Scientist: The target is a translation elongation factor-like protein from the Terrabacteria group: MEVEIGKVTHYYNHINVAVLKLNENLKLGDRIHILGHTTDFTQRVASLEVEHHTVVWVKPGDDVALKVIEPVREHDIVYRVVEETPEPHLA

The starting nanobody, numbered sequentially along its chain, is: QLQLVESGGGLVQAGGSMRLSCAASGSISNDRMGWHRQAPGKQRELVAAITGGRPNYDDSVKGRFTISRDNTKNTVYLQMNSLKVEDTAVYYCARTVRRGLFIQTYWGQGTQVTVSS

The two are predicted to dock like this:
Amino acid sequence: MEVEIGKVTHYYNHINVAVLKLNENLKLGDRIHILGHTTDFTQRVASLEVEHHTVVWVKPGDDVALKVIEPVREHDIVYRVVEETPEPHLA
Amino acid sequence: QLQLVESGGGLVQAGGSMRLSCAASGSISNDRMGWHRQAPGKQRELVAAITGGRPNYDDSVKGRFTISRDNTKNTVYLQMNSLKVEDTAVYYCARTVRRGLFIQTYWGQGTQVTVSS
Repeated sequence: MEVEIGKVTHYYNHINVAVLKLNENLKLGDRIHILGHTTDFTQRVASLEVEHHTVVWVKPGDDVALKVIEPVREHDIVYRVVEETPEPHLA
Repeated sequence: QLQLVESGGGLVQAGGSMRLSCAASGSISNDRMGWHRQAPGKQRELVAAITGGRPNYDDSVKGRFTISRDNTKNTVYLQMNSLKVEDTAVYYCARTVRRGLFIQTYWGQGTQVTVSS
């Protein structure tokens, strides 16, 4: 199960950084699923910045920069993965 | 428990065609349905998705692959034409169900597609 925690507001393609608007807290190590029309992948949160400073967690209202492993687009939805059920095809 | 069963995979020569099917155990009419693939040593990647009759494709397959669905049969298809060796992978069906602020993704067990030169 995954819960909506925010959305992508901007993407810097040359450094693979997404700017997020969050409705919930987010921290290093969280698993997130970024989903849009052309975007569909899951990653661990490995890098967060606020005002050009590396941080370990962020809250709604912070101007959050997230390093992403694949390209994203404005309005893509960010979900937190809260249920750790192994996918059936992981063998 | 929702289940997805892929079929139609196998061995095909480069330039050939193949159609994959994914049968769902329940209604899919309101869901995002997708095909993903994973080649040996690579991460799983989105190939095609369809939501409300609107398809979307990865650039590597545009013009060659077509996703479609039949809601009366709860089945989604991937028609693959002009196949290349690079299309060799295990293909997984995915179903994304959204309920308010929550989503749940269901995966099939995968079907092997092997394209020989």

Colleague: Every structure and every statement about binding here comes from computation, not measurement.

Scientist: What does T96I, in the binder's CDR3, do?

Colleague: Computed binding goes up, and this variant becomes the incumbent. Thr96 only grazes the target's Leu35, whereas isoleucine packs against it. Replacing a hydroxyl with a larger hydrocarbon group probably suits that nonpolar neighbour. The binder's Thr105 also gains a hydrogen bond to target Glu2.

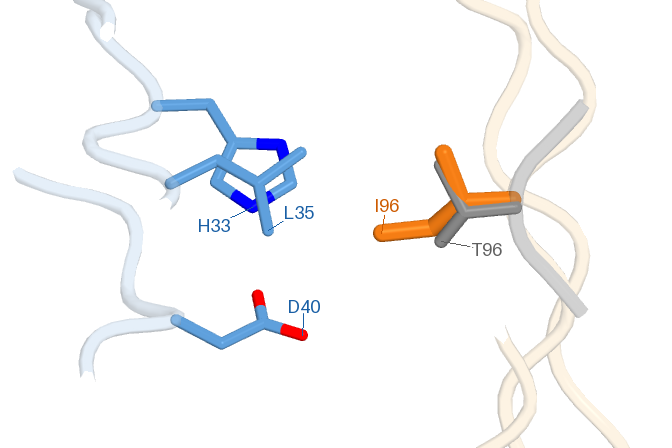
T96I is shown with the old side chain in gray, the new one in orange, and target His33, Leu35 and Asp40 in blue. Throughout, dashed lines are the polar contacts of just the one model drawn; the text counts only contacts that most of the models share.

Scientist: And L101T, further along CDR3?

Colleague: Predicted affinity is essentially unchanged, so Leu101 stays. Either residue makes a backbone-to-backbone hydrogen bond with target Glu4, a bond that needs no particular side chain. The binder's Phe102 loses its contact with target Val3 at no apparent cost.

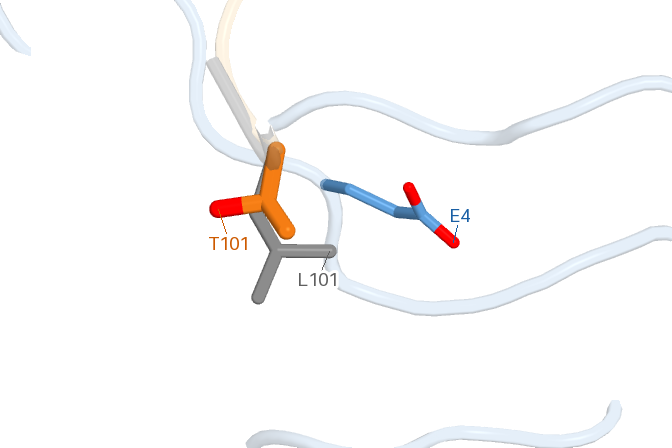
L101T is shown beside target Glu4.

Scientist: What about F102L, next door?

Colleague: Computed binding holds level, and the incumbent stands. Leucine lies against the target's Met1 and Val3 just as phenylalanine does, which suggests that this nonpolar patch has no need of an aromatic ring.

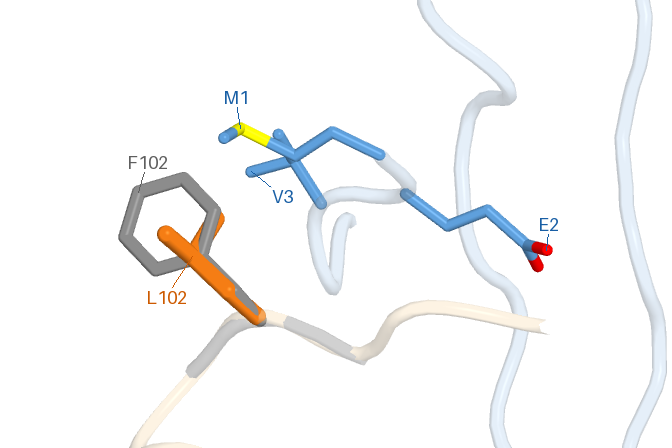
F102L is shown with target Met1, Glu2 and Val3.

Scientist: How does R32Y, in CDR1, fare?

Colleague: It is predicted to destabilize the complex severely and is dropped. Arg32 rests on target Leu35, hydrogen-bonds to the backbone of Gly36 and forms a salt bridge with Asp40. The variant cannot be placed reliably, so tyrosine's contacts are unknown, but a rigid, neutral ring is probably a poor substitute for a flexible chain with a positive tip.

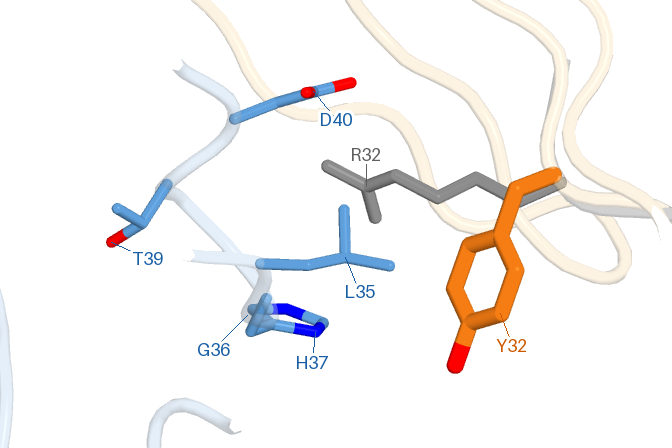
R32Y is shown with target Leu35, Gly36, His37, Thr39 and Asp40.

Scientist: Suppose CDR3 takes L101N, F102L and I103Y together.

Colleague: Predicted affinity decreases sharply, and none is kept. In the incumbent, this stretch pairs its backbone with target Glu2 and Glu4, while binder Ile103 sits against target Glu2 and Tyr79. No dependable arrangement emerges for the variant. F102L is harmless alone, so suspicion falls on the other changes, perhaps the bulky tyrosine, but their effects cannot be separated.

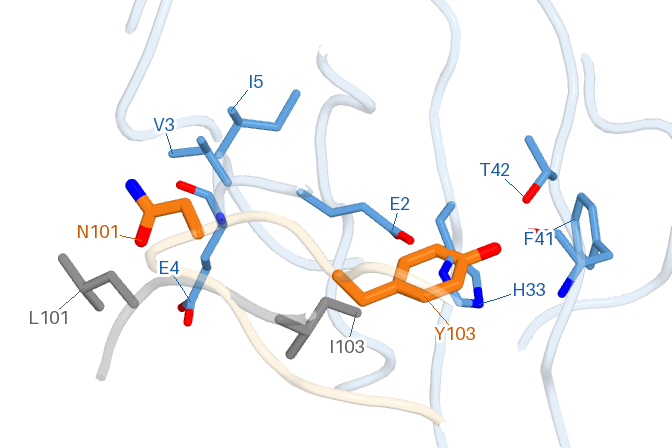
I103Y and L101N are overlaid on the earlier design's pose, with target Glu2, Val3, Glu4, Ile5, His33, Phe41 and Thr42.

Scientist: What comes of Q104E, also in CDR3?

Colleague: It makes no real difference to computed binding, so Gln104 remains. In the incumbent, glutamine hydrogen-bonds to target Thr85, while glutamate merely brushes target Met1. That hydrogen bond appears to contribute little.

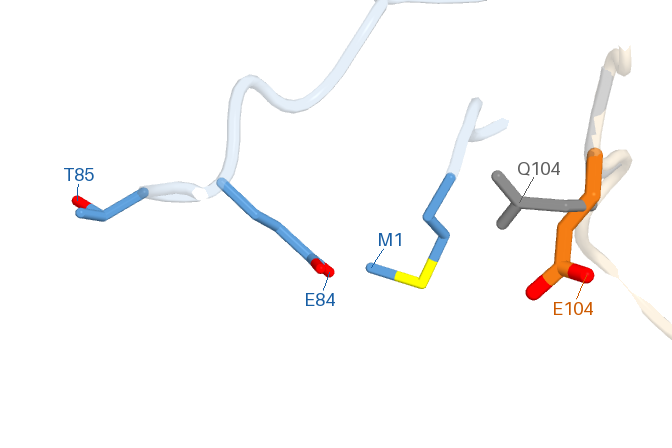
Q104E is shown with target Met1, Glu84 and Thr85.

Scientist: Back at position 102, what does F102V do?

Colleague: This change is predicted to stabilize the complex, and it joins T96I in the incumbent. Valine keeps the contact with target Met1 and gives up the one with Val3, so the contacts alone don't explain the gain. Unlike phenylalanine and leucine, valine branches at its beta carbon. That favors an extended backbone and may help this part of CDR3 lie along the target's strand.

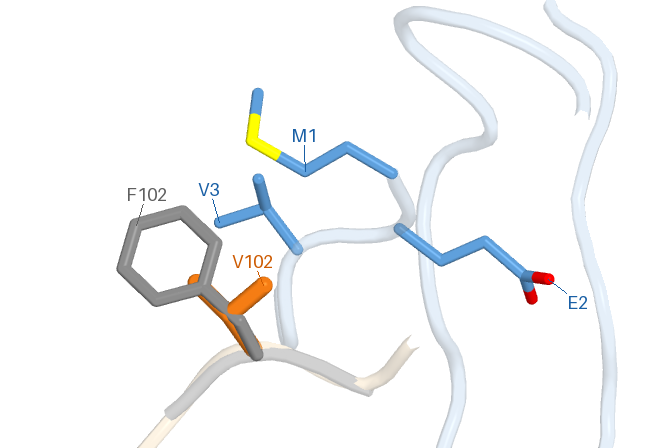
F102V is shown with target Met1, Glu2 and Val3.

Scientist: How about R32S in CDR1, P55Q in CDR2 and I103N in CDR3, all at once?

Colleague: Computed binding goes down steeply, and the incumbent is retained. Serine lacks the charge and reach that Arg32 offers target Asp40, and asparagine lacks the nonpolar surface that Ile103 offers target Tyr79. Pro55 has only a glancing contact with target His37. Either of the first two losses could matter, but the variant's placement is too uncertain to read, and no single change can be blamed.

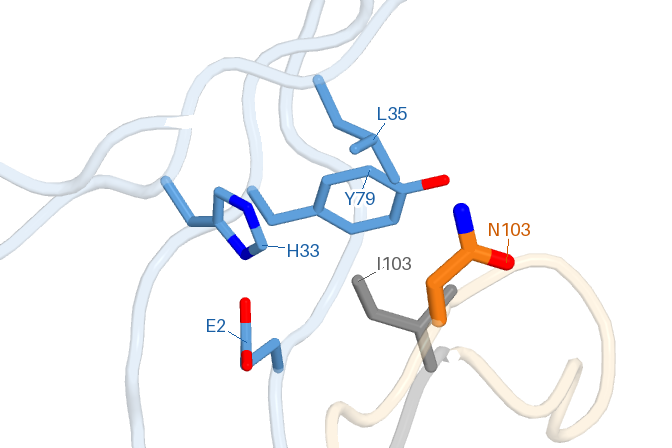
I103N is overlaid on the earlier design's pose, with target Glu2, His33, Leu35 and Tyr79.

Scientist: What happens with L101G?

Colleague: Predicted affinity decreases, so leucine stays. Glycine preserves the backbone hydrogen bond to target Glu4 but loses the packing that leucine makes there in this incumbent. Since threonine is tolerated without that packing, the likelier cause is glycine's flexibility, which makes an ordered strand more costly to form.

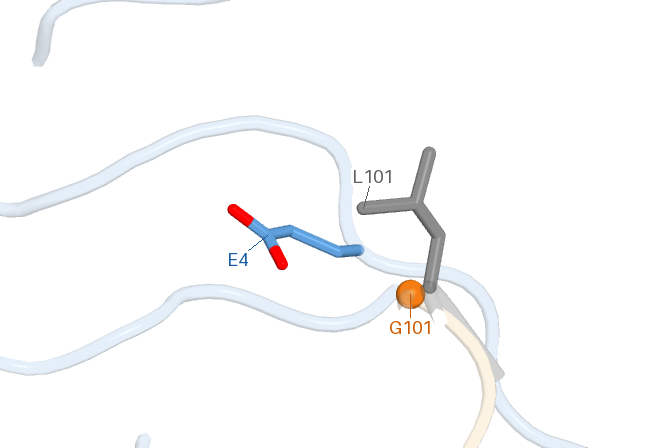
L101G is shown beside target Glu4.

Scientist: And I103F on its own?

Colleague: Computed binding goes down a long way, and Ile103 is kept. Isoleucine bonds backbone to backbone with target Glu2 and nestles against both Glu2 and Tyr79. With phenylalanine there is no trustworthy model of the complex. Being hydrophobic is evidently not enough, and the site may need isoleucine's compact, branched shape.

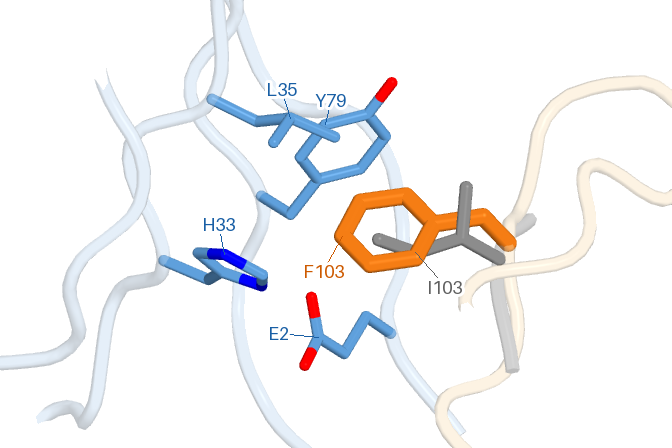
I103F is shown with target Glu2, His33, Leu35 and Tyr79.

Scientist: What does P55A do in CDR2?

Colleague: The predicted stability of the complex stays about the same, and so proline remains. Its faint contact with target His37 disappears with alanine, while framework Arg44 of the binder comes to rest against target Glu87. The proline ring seems dispensable.

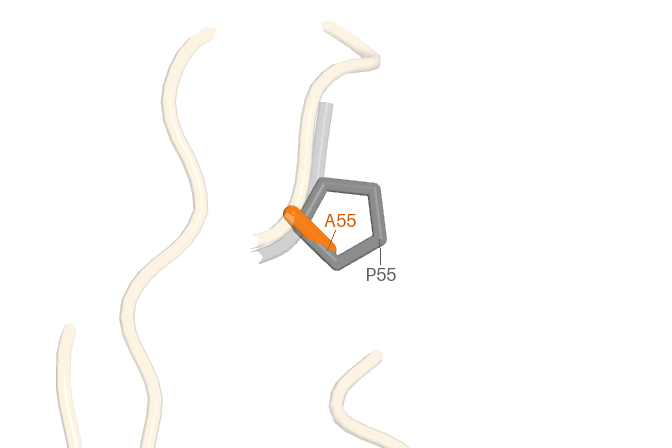
P55A is shown with no target residue near enough to be drawn.

Scientist: How does L101Q compare with the incumbent?

Colleague: Predicted affinity is about equal, and the change is not adopted. Glutamine retains the backbone bond to target Glu4 without leucine's packing. Glycine has that same contact and fares worse, which supports the idea that backbone behaviour matters more here than packing.

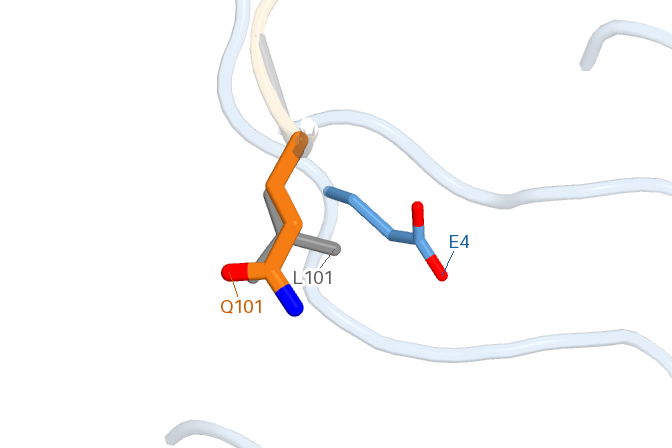
L101Q is shown beside target Glu4.

Scientist: What about combining R98K, L101K and T105R in CDR3?

Colleague: Predicted affinity increases, and all three enter the incumbent. Lys98 only skims target Tyr79, giving up the hydrogen bond that arginine makes. Lys101 keeps leucine's backbone bond and packing with target Glu4 and adds a salt bridge to it. Thr105 hydrogen-bonds to target Glu2 and, through its backbone, to Thr85. Arg105 instead forms salt bridges with target Glu2 and Asp40, lies against His33 and hydrogen-bonds to Thr42. Matching positive charges to this acidic surface plausibly explains the gain, though no change can take the credit alone.

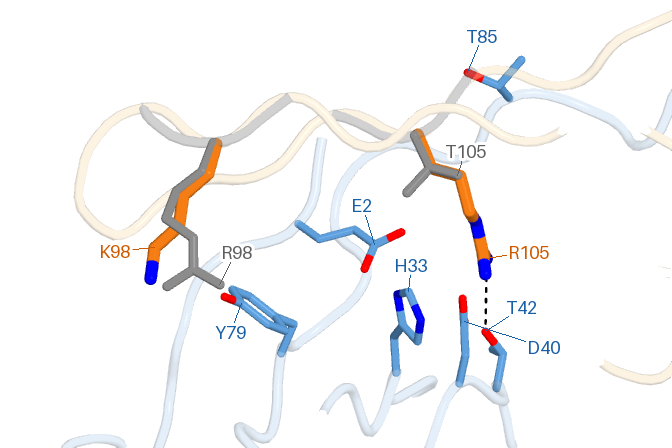
T105R and R98K are shown with target Glu2, His33, Asp40, Thr42, Tyr79 and Thr85.

Scientist: What is the effect of R54T, in CDR2?

Colleague: Computed binding hardly moves, and Arg54 stays. Arginine leans on target His37 and hydrogen-bonds to it, whereas threonine makes no lasting contact. Binder Asn56 also loses its bond to the His37 backbone, while binder Trp107 gains one to target Glu87. Either the lost contacts are worth little or the new one offsets them.

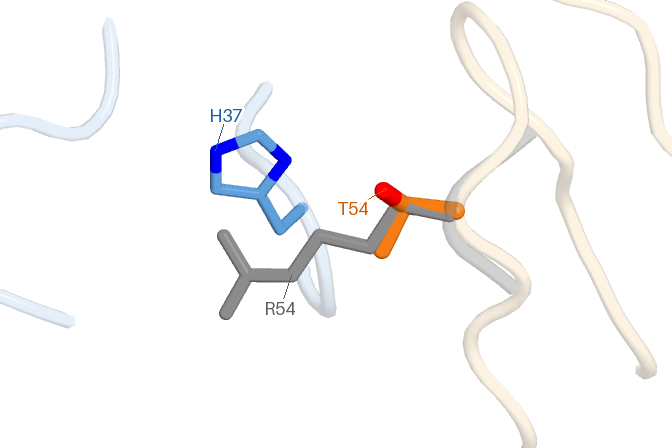
R54T is shown beside target His37.

Scientist: And I96K, back in CDR3?

Colleague: Lysine is predicted to destabilize the complex greatly, so it is discarded. It still packs against target Leu35, as isoleucine does. Elsewhere, binder Tyr106 gains contact with target Thr85, and binder Arg54 loses its hydrogen bond to target His37. These shifts hardly account for so large a fall. A long, charged side chain may simply fit poorly at this nonpolar spot.

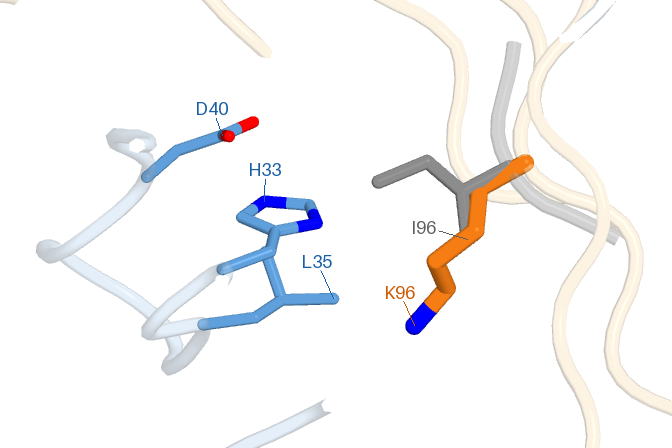
I96K is shown with target His33, Leu35 and Asp40.

Scientist: What does G53E, in CDR2, do?

Colleague: It leaves predicted affinity much as it is, and glycine is retained. Neither residue has a persistent contact with the target, so the added charge probably lies outside the interface.

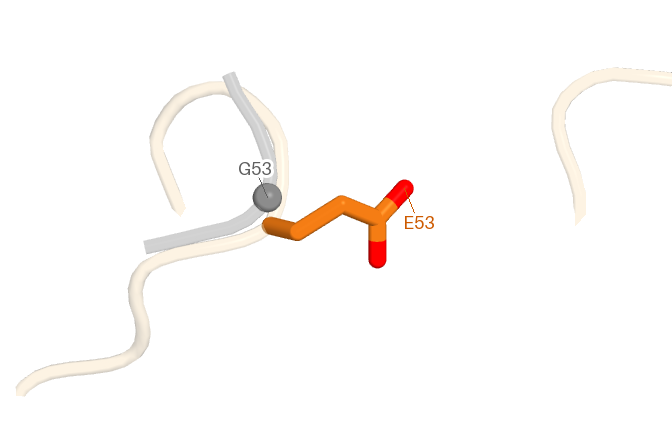
G53E is shown with no target residue near enough to be drawn.

Scientist: How does I96M fare?

Colleague: Computed binding goes down heavily, and Ile96 stays. Methionine also reaches target Leu35, but other contacts fall away: binder Arg32's bond to the target's Gly36 backbone, binder His36's packing against target Asp40, and binder Arg54's bond to target His37. Methionine is uncharged, so charge cannot be the whole story at this position. Both it and lysine are long and unbranched, suggesting that isoleucine's shape helps seat the surrounding interface.

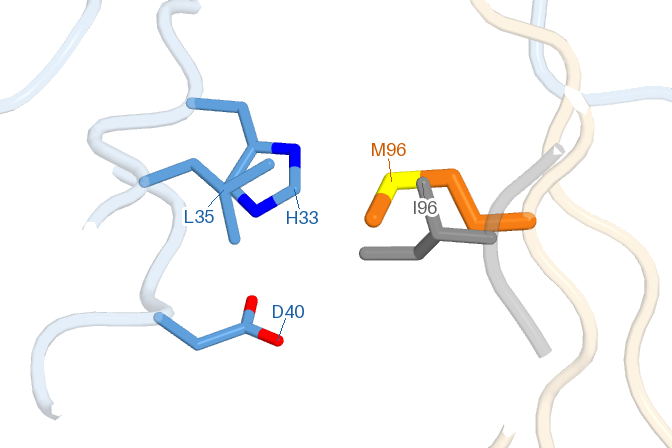
I96M is shown with target His33, Leu35 and Asp40.

Scientist: What happens with K101G, V102F and R105T together in CDR3?

Colleague: Predicted affinity decreases greatly, and the incumbent stands. Gly101 keeps only the backbone bond to target Glu4. Thr105 offers a hydrogen bond to target Glu2 in place of arginine's network with Glu2, His33, Asp40 and Thr42. Phe102 touches target Val3 as well as Met1, and binder Gln43 gains a bond to the target's Thr42 backbone. The lost salt bridges are a plausible cause, but glycine at 101 and phenylalanine at 102 are each disfavored in earlier comparisons, so the blame may be shared.

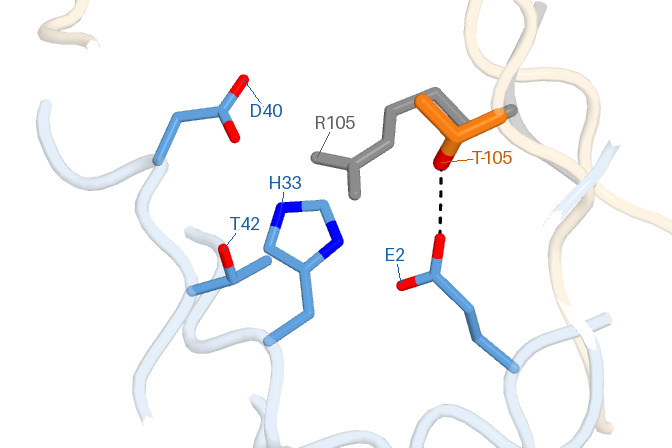
R105T is shown with target Glu2, His33, Asp40 and Thr42.

Scientist: Which design is best overall?

Colleague: The incumbent carrying T96I, R98K, L101K, F102V and T105R. Its computed binding is far above that of the start, and its interface is predicted with confidence. Its sequence is: QLQLVESGGGLVQAGGSMRLSCAASGSISNDRMGWHRQAPGKQRELVAAITGGRPNYDDSVKGRFTISRDNTKNTVYLQMNSLKVEDTAVYYCARIVKRGKVIQRYWGQGTQVTVSS

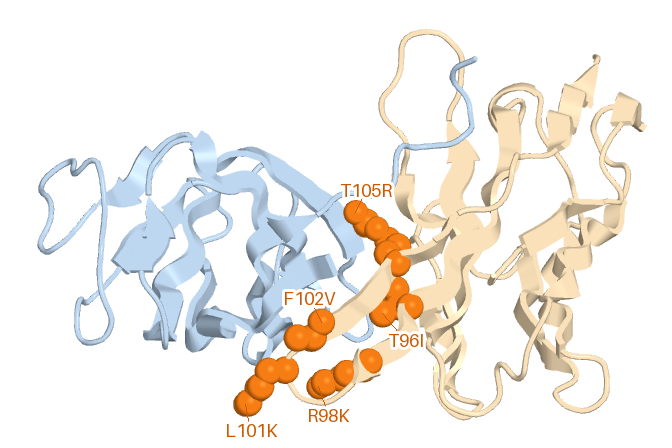
The whole final complex is shown with the target in pale blue, the binder in pale orange, and side chains that differ from the start as orange spheres.

Scientist: So what does this target want from a binder?

Colleague: The predictions favor a CDR3 that pairs its backbone with the target's first strand, through binder positions 101 and 103, and supplies compact, beta-branched side chains: Ile96 against target Leu35, Val102 against target Met1, and Ile103 against target Glu2 and Tyr79.

They also favor positive charges facing the target's acids. Binder Arg32 meets Asp40, while Lys101 and Arg105, supported as part of a combination, meet Glu4 and the pair of Glu2 and Asp40, respectively. Binder positions 53, 54, 55 and 104 each tolerate the one substitution tried there alone.

In the binder, the predictions argue against long, unbranched residues at 96, glycine at 101, an aromatic ring at 103 and giving up Arg32. At the nonpolar positions, shape appears to count for more than hydrophobicity alone.